The binder covers a mostly helical face of a plasmid stabilization protein from Phyllobacteriaceae, along with a neighboring strand and loops. This surface mixes nonpolar side chains with many charged ones.

Target sequence: MKIRLTKAAIRDLREAQTHIAADSEEAARQLVLRLDRAITLPGEKPTIGRPTSEKAIREWSVPGLPFLIPYRIADDAVEIIRLFHTSRMRPPHWL

The starting design is an 83-residue minibinder that meets this face with its first and third helices.

Starting sequence: SALRELRDRIFDLLESAYDDEDYEEEYRRYRREFRRLRREIRRQRRSRRERREEERYFLILELLFNLIEELIEDRRRRRRRRR

Computed backbone of the complex, before any changes:
């Protein structure tokens, strides 16, 4: 399935990339590649995330990264709702 | 820097894509600008620090371009289905 990002998810990505200031070029490359795969993987595996109390919204906890990706399956696309850093207090609702 | 400014313009373009603006021409222009800028920077003699910083921007920009391409492909698919 194709992916699309909400405006909130794009803002989350803009914030996250400001912290990809690893001291090594190799580490920064690995982080960017992992982030790209994490954002696109729900399009390949729409059931990878766990269901939530919000209808049609699933959550994907990205292995090895401090990110939680709530997403929803809508029509023939997966909508990435947030790229949420797990150090922050979880909001009561994604939408 | 020129790379930072290009990154910020690409983020703005990605956000505006949801407002049904025709962003495909701007995207192609920015991608050509990125390719030209990258070639120009890589021709220069650069310190280890400069190379590390610049290559980080290249990686971030490639990520952003990949995301916009997904959006363009999705819009083209929708337009084809409407006849």
């Amino acid at each position: 399935m194709k992916i699309r990002l909400t405006k909130a998810a794009i803002r989350d990505l803009r914030e996250a990339q400001t912290h990809i200031a690893a001291d090594s070029e190799e580490a920064a490359r690995q982080l960017v590649l992992r982030l790209d795969r994490a954002i696109t993987l729900p399009g390949e595996k729409p059931t990878i995330g766990r269901p939530t109390s919000e209808k049609a919204i699933r959550e994907w906890s990205v292995p090895g990264l401090p990110f939680l990706i709530p997403y929803r399956i809508a029509d023939d696309a997966v909508e990435i709702i947030r790229l949420f850093h797990t150090s922050r207090m979880r909001p009561p609702h994604w939408l | 820097s020129a790379l930072r400014e290009l990154r910020d313009r690409i983020f703005d373009l990605l956000e505006s894509a949801y407002d049904d603006e025709d962003y495909e021409e701007e995207y192609r222009r920015y991608r050509r600008e990125f390719r030209r800028l990258r070639r120009e920077i890589r021709r220069q003699r650069r310190s280890r620090r400069e190379r590390r910083e610049e290559e980080r921007y290249f990686l971030i920009l490639e990520l952003l371009f990949n995301l916009i391409e997904e959006l363009i492909e999705d819009r083209r698919r929708r337009r084809r289905r409407r006849r």

All structures and outcomes here come from computer prediction, and none has been checked by experiment. Every edit is to the binder, and each design is compared with the parent, the best design up to that point.

## Glutamine at 63

What does L63Q, in the third helix, do? It is predicted to be very harmful. The parent's leucine rests against the target's V32 and D36, whereas the edited binder has no reliable placement at all. A polar amide probably suits this partly nonpolar spot poorly.

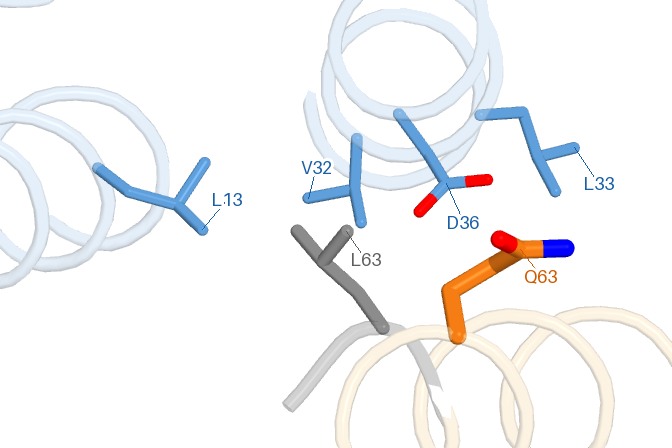
L63Q beside target L13, V32, L33 and D36, with the old side chain gray, the new one orange and the target's residues blue. Here and below, any dashes link polar atoms that lie close in one sampled model; some don't hold up in repeat predictions, and the text doesn't count them.

## Methionine at 56

How does R56M, in the same helix, fare? The calculation strongly favors it, and it enters the parent. Arginine only grazes the target's I20, A21 and A28, while methionine settles against A28 and R29. A flexible, uncharged chain plausibly fits there without bringing positive charge near the target's arginine. Contacts along the binder's first helix also rearrange.

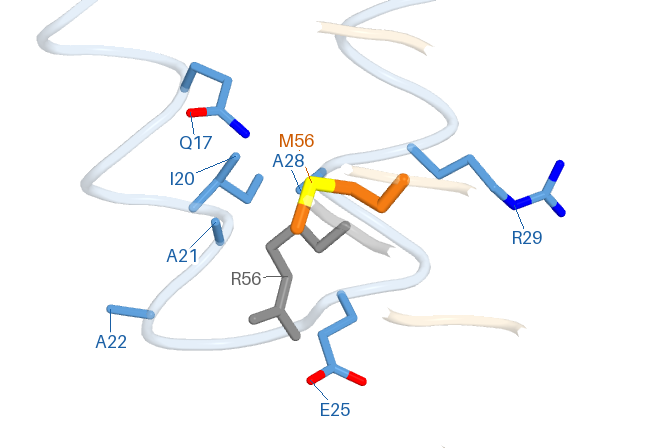
R56M with target Q17, I20, A21, A22, E25, A28 and R29.

## Acids at 15 and 74

What if E15D in the first helix is paired with D74E in the third? Together they are predicted to be very harmful. The shorter D15 loses salt bridges to the target's R11 and R14. The longer E74 loses one to the target's R4 and lies near the like-charged D76. Keeping a charge does not guarantee keeping its partner, though neither edit can be blamed alone.

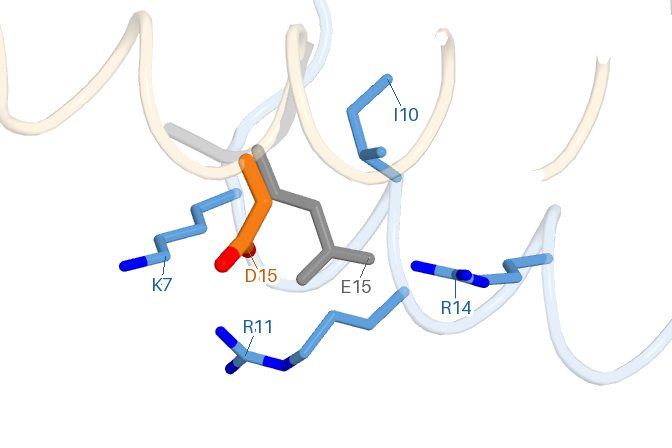
E15D with target K7, I10, R11 and R14.

## Aromatics at 11 and 63

What follows from F11W in the first helix with L63F in the third? The pair is favored by the calculation, and both edits carry forward. Tryptophan keeps phenylalanine's contacts with the target's L13 and R14, adds I10 and Q17, and hydrogen-bonds to Q17. F63 extends the leucine's contact with target D36 to V32 and I39. Larger rings seem to fill the interface better, but the credit cannot be divided.

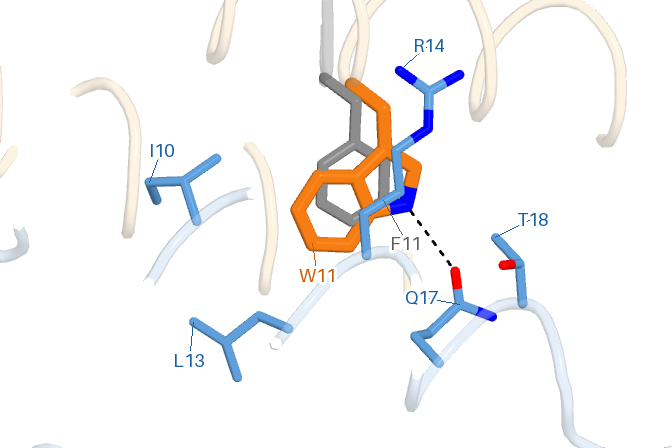
F11W with target I10, L13, R14, Q17 and T18.

## Alanine at 67

Does L67A, in the third helix, matter? It is predicted to be harmful. Leucine only brushes the target's L5, I10, L13 and I39, but with alanine those touches vanish, the binder shifts, and its W11 leaves target Q17. The leucine may act as a spacer over this nonpolar patch.

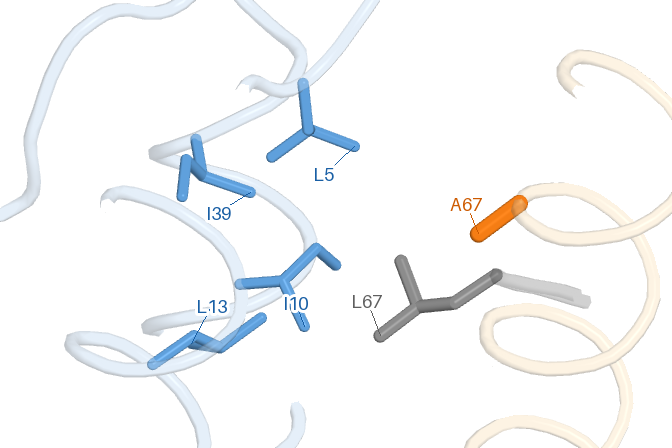
L67A with target L5, I10, L13 and I39.

## Methionine at 11

How does W11M compare with the parent? The calculation strongly disfavors it. Methionine still reaches the target's I10 and R14 but gives up L13 and Q17, including the hydrogen bond. A slender chain apparently cannot replace the broad ring and its NH donor.

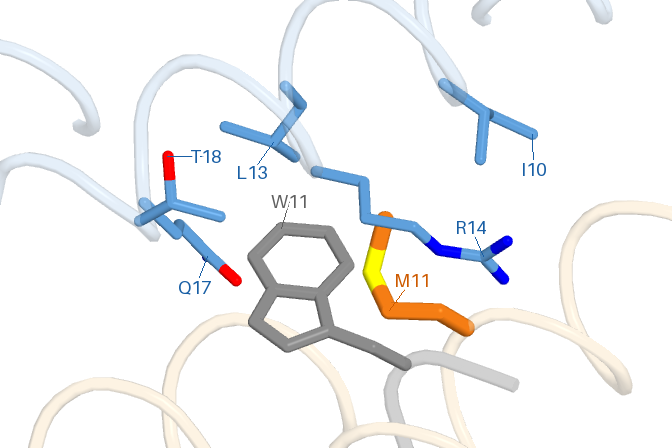
W11M with target I10, L13, R14, Q17 and T18.

## Alanine at 73

What is the effect of E73A, late in the third helix? It is predicted to be harmless, with no real gain, so the parent stays. Glutamate's salt bridge to the target's K2 disappears, and alanine finds no lasting partner. Such a pair at the rim may add little because water competes for both charges.

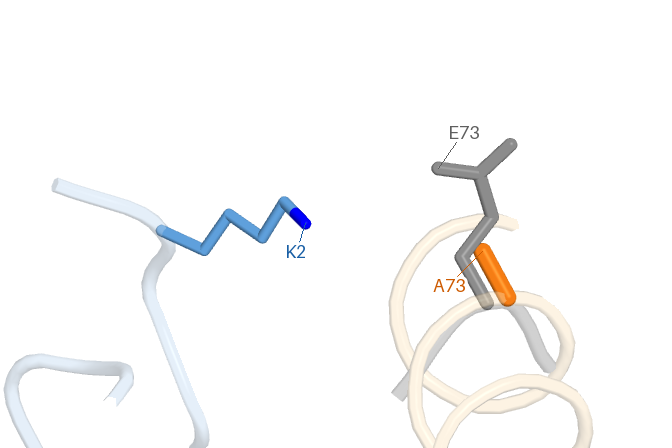
E73A with target K2.

## Alanine at 14

Where does L14A, in the first helix, leave the design? The edit is disfavored by the calculation. Leucine lies against the target's I10, which alanine scarcely reaches, and the binder's Y18 also loses its packing on target T6, K7 and I10. Thinner nonpolar cover over I10 is a plausible cause.

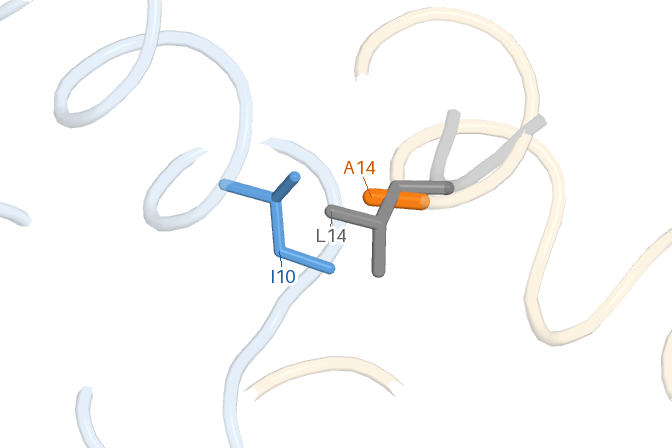
L14A with target I10.

## Charges at 18 and 53

What happens with Y18E in the first helix and E53R in the third? The combination is predicted to be harmless but no improvement, and is not kept. E18 loses tyrosine's hydrogen bond to the backbone of target L5 and its packing on T6, K7 and I10. R53 stays against target E25, removing a like-charge pairing. A loss and a gain may cancel, or both positions may matter little.

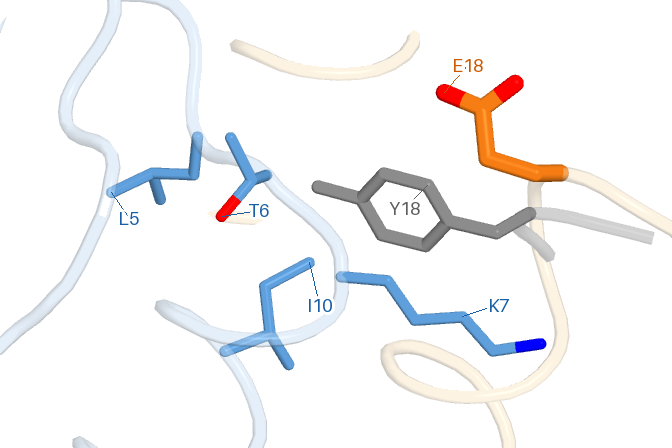
Y18E with target L5, T6, K7 and I10.

## Lysine at 7, proline at 59

How do R7K in the first helix and L59P in the third perform? The calculation disfavors them. Where arginine barely reaches the target, K7 hydrogen-bonds to target Q17, while the binder's W11 loses that partner. P59 retains leucine's contacts with target R29 and L33 but drops V32. Proline also tends to disrupt helices, although either edit could be responsible.

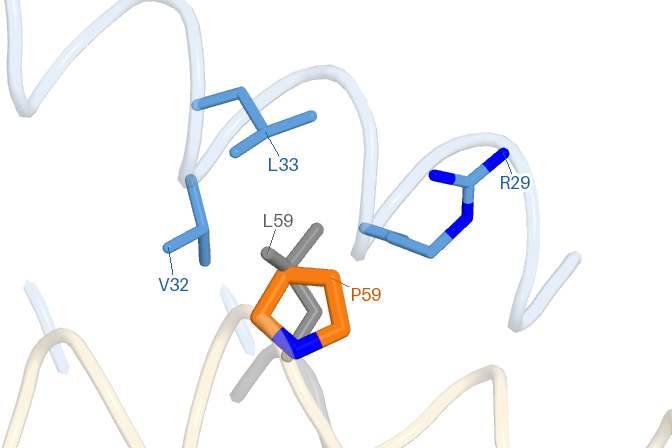
L59P with target R29, V32 and L33.

## Tyrosine at 63, isoleucine at 77

What do F63Y and R77I, both in the third helix, bring? They are predicted to be harmful as a pair. Tyrosine keeps the target's V32 and D36 and gains a hydrogen bond to D36, but loses I39. I77 hardly touches target K2, against which arginine rested. The new bond evidently does not offset the other changes.

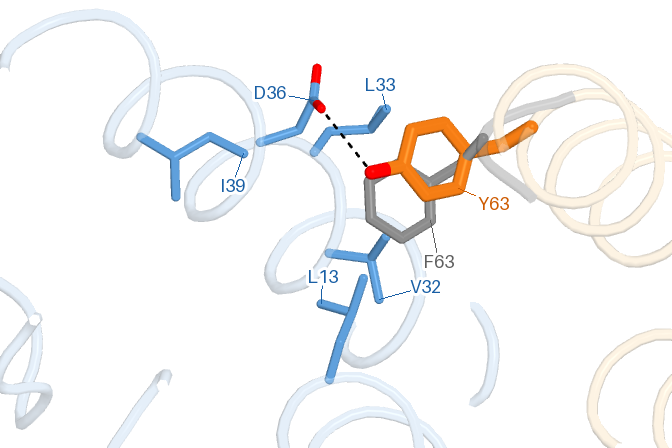
F63Y with target L13, V32, L33, D36 and I39.

## Proline at 12, glutamate at 19

What comes of D12P and D19E, both in the first helix? This design is strongly disfavored by the calculation. E19 preserves aspartate's salt bridge to the target's K7. P12 loses the bridge to target R14, and the neighboring binder W11 loses its hydrogen bond to target Q17. A helix-distorting proline is the likelier cause, but it is not tested alone.

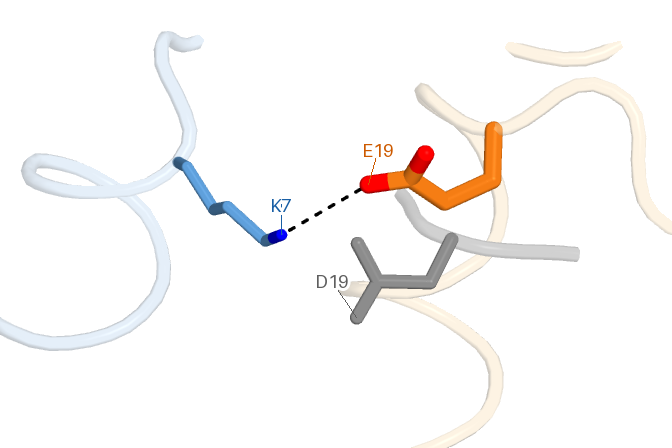
D19E with target K7.

## Glutamate at 60, tyrosine at 77

How does the third helix take I60E with R77Y? The pair is predicted to be very harmful. Isoleucine leans on the target's Q17, whereas glutamate only skims Q17, R29, V32 and L33. Y77 gives up arginine's contact with target K2, and the binder's W11 loses target I10 and Q17. A charge beside nonpolar residues may be costly, though the edit at 77 could contribute.

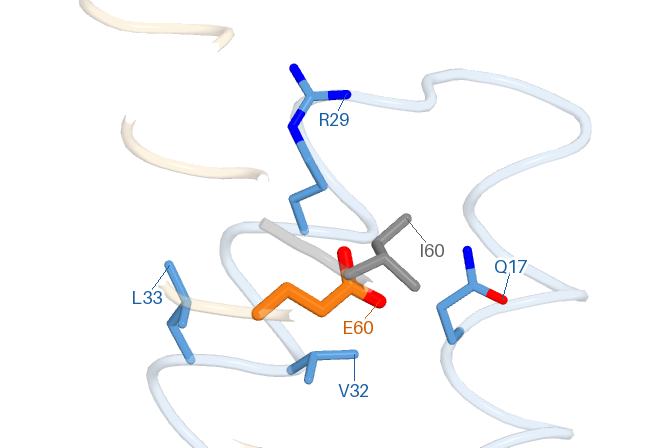
I60E with target Q17, R29, V32 and L33.

## Serine at 11

What does W11S do? The calculation strongly disfavors it. Tryptophan spans the target's I10, L13, R14 and Q17, and with serine the binder has no dependable pose. Serine can hydrogen-bond but covers little surface, so this result, like that for methionine, suggests the position needs a broad ring.

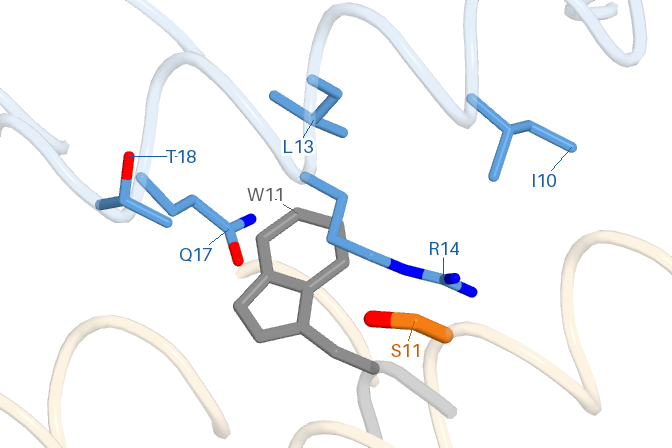
W11S with target I10, L13, R14, Q17 and T18.

## Isoleucine at 70

How does E70I, in the third helix, turn out? It is predicted to be helpful and joins the parent. Glutamate barely meets the target's K2 and I3, while isoleucine nestles against I3 and L5 on the strand. The binder's L67 now packs against target L13, and its F63 trades target I39 for L35. Matching nonpolar side chains likely explains the gain.

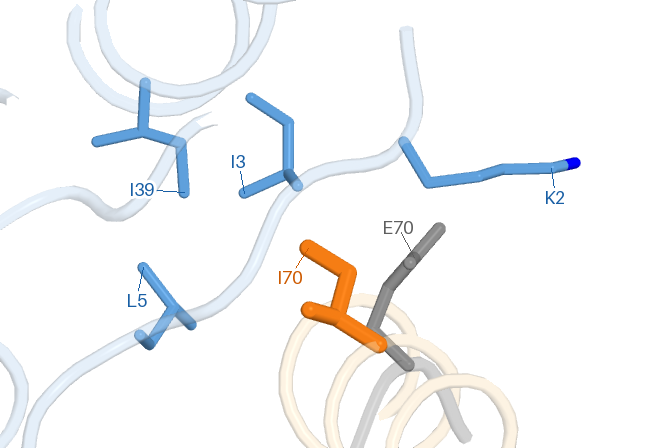
E70I with target K2, I3, L5 and I39.

## Leucine at 15, serine at 49

What results from E15L in the first helix with R49S in the third? The calculation rates the pair harmless but no better, leaving the parent in place. Leucine exchanges glutamate's salt bridges to the target's R11 and R14 for packing on K7 and I10. Neither residue at 49 holds a steady target contact. The bridges thus seem replaceable, perhaps because the new packing compensates.

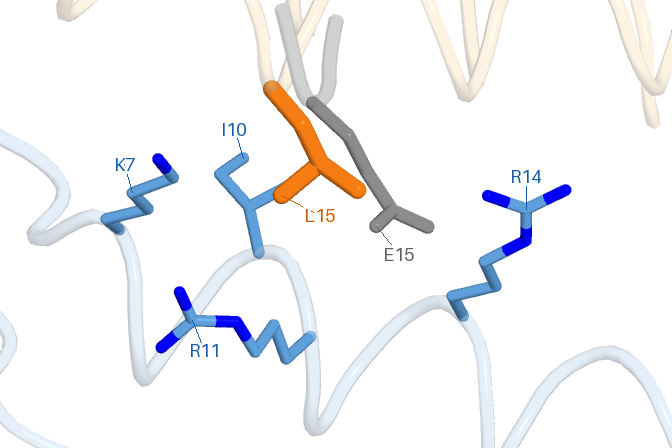
E15L with target K7, I10, R11 and R14.

## What the target wants

The best design carries F11W, R56M, L63F and E70I, and is strongly favored over the start by the calculation.

Final sequence: SALRELRDRIWDLLESAYDDEDYEEEYRRYRREFRRLRREIRRQRRSRRERREEEMYFLILEFLFNLIEILIEDRRRRRRRRR

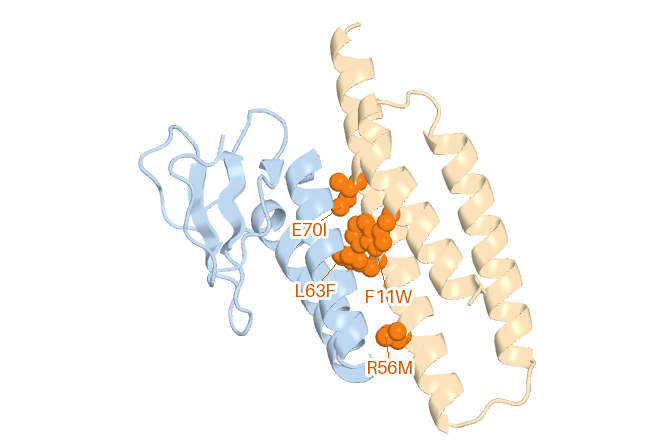
The final complex, with the target pale blue, the binder pale orange and side chains that differ from the start as orange spheres.

The predictions favor a largely nonpolar interface spread over two binder helices. In the first, they favor tryptophan at 11, covering target L13 and R14 and hydrogen-bonding to Q17, with leucine at 14 against target I10. In the third, they favor methionine at 56 by target A28 and R29, leucine at 67 over L13, and isoleucine at 70 on I3 and L5. Position 63 appears to need a nonpolar side chain near target V32, with phenylalanine in the best design.

The charged rim looks more tolerant: the salt bridge from binder 73 is dispensable, and 15 accepts glutamate or leucine. The predictions argue against shrinking 11, 14 or 67 and against glutamine at 63. On the less certain evidence of paired edits, they also discourage proline at 12 or 59, glutamate at 60, tyrosine at 63, and exchanging the acids at 15 and 74.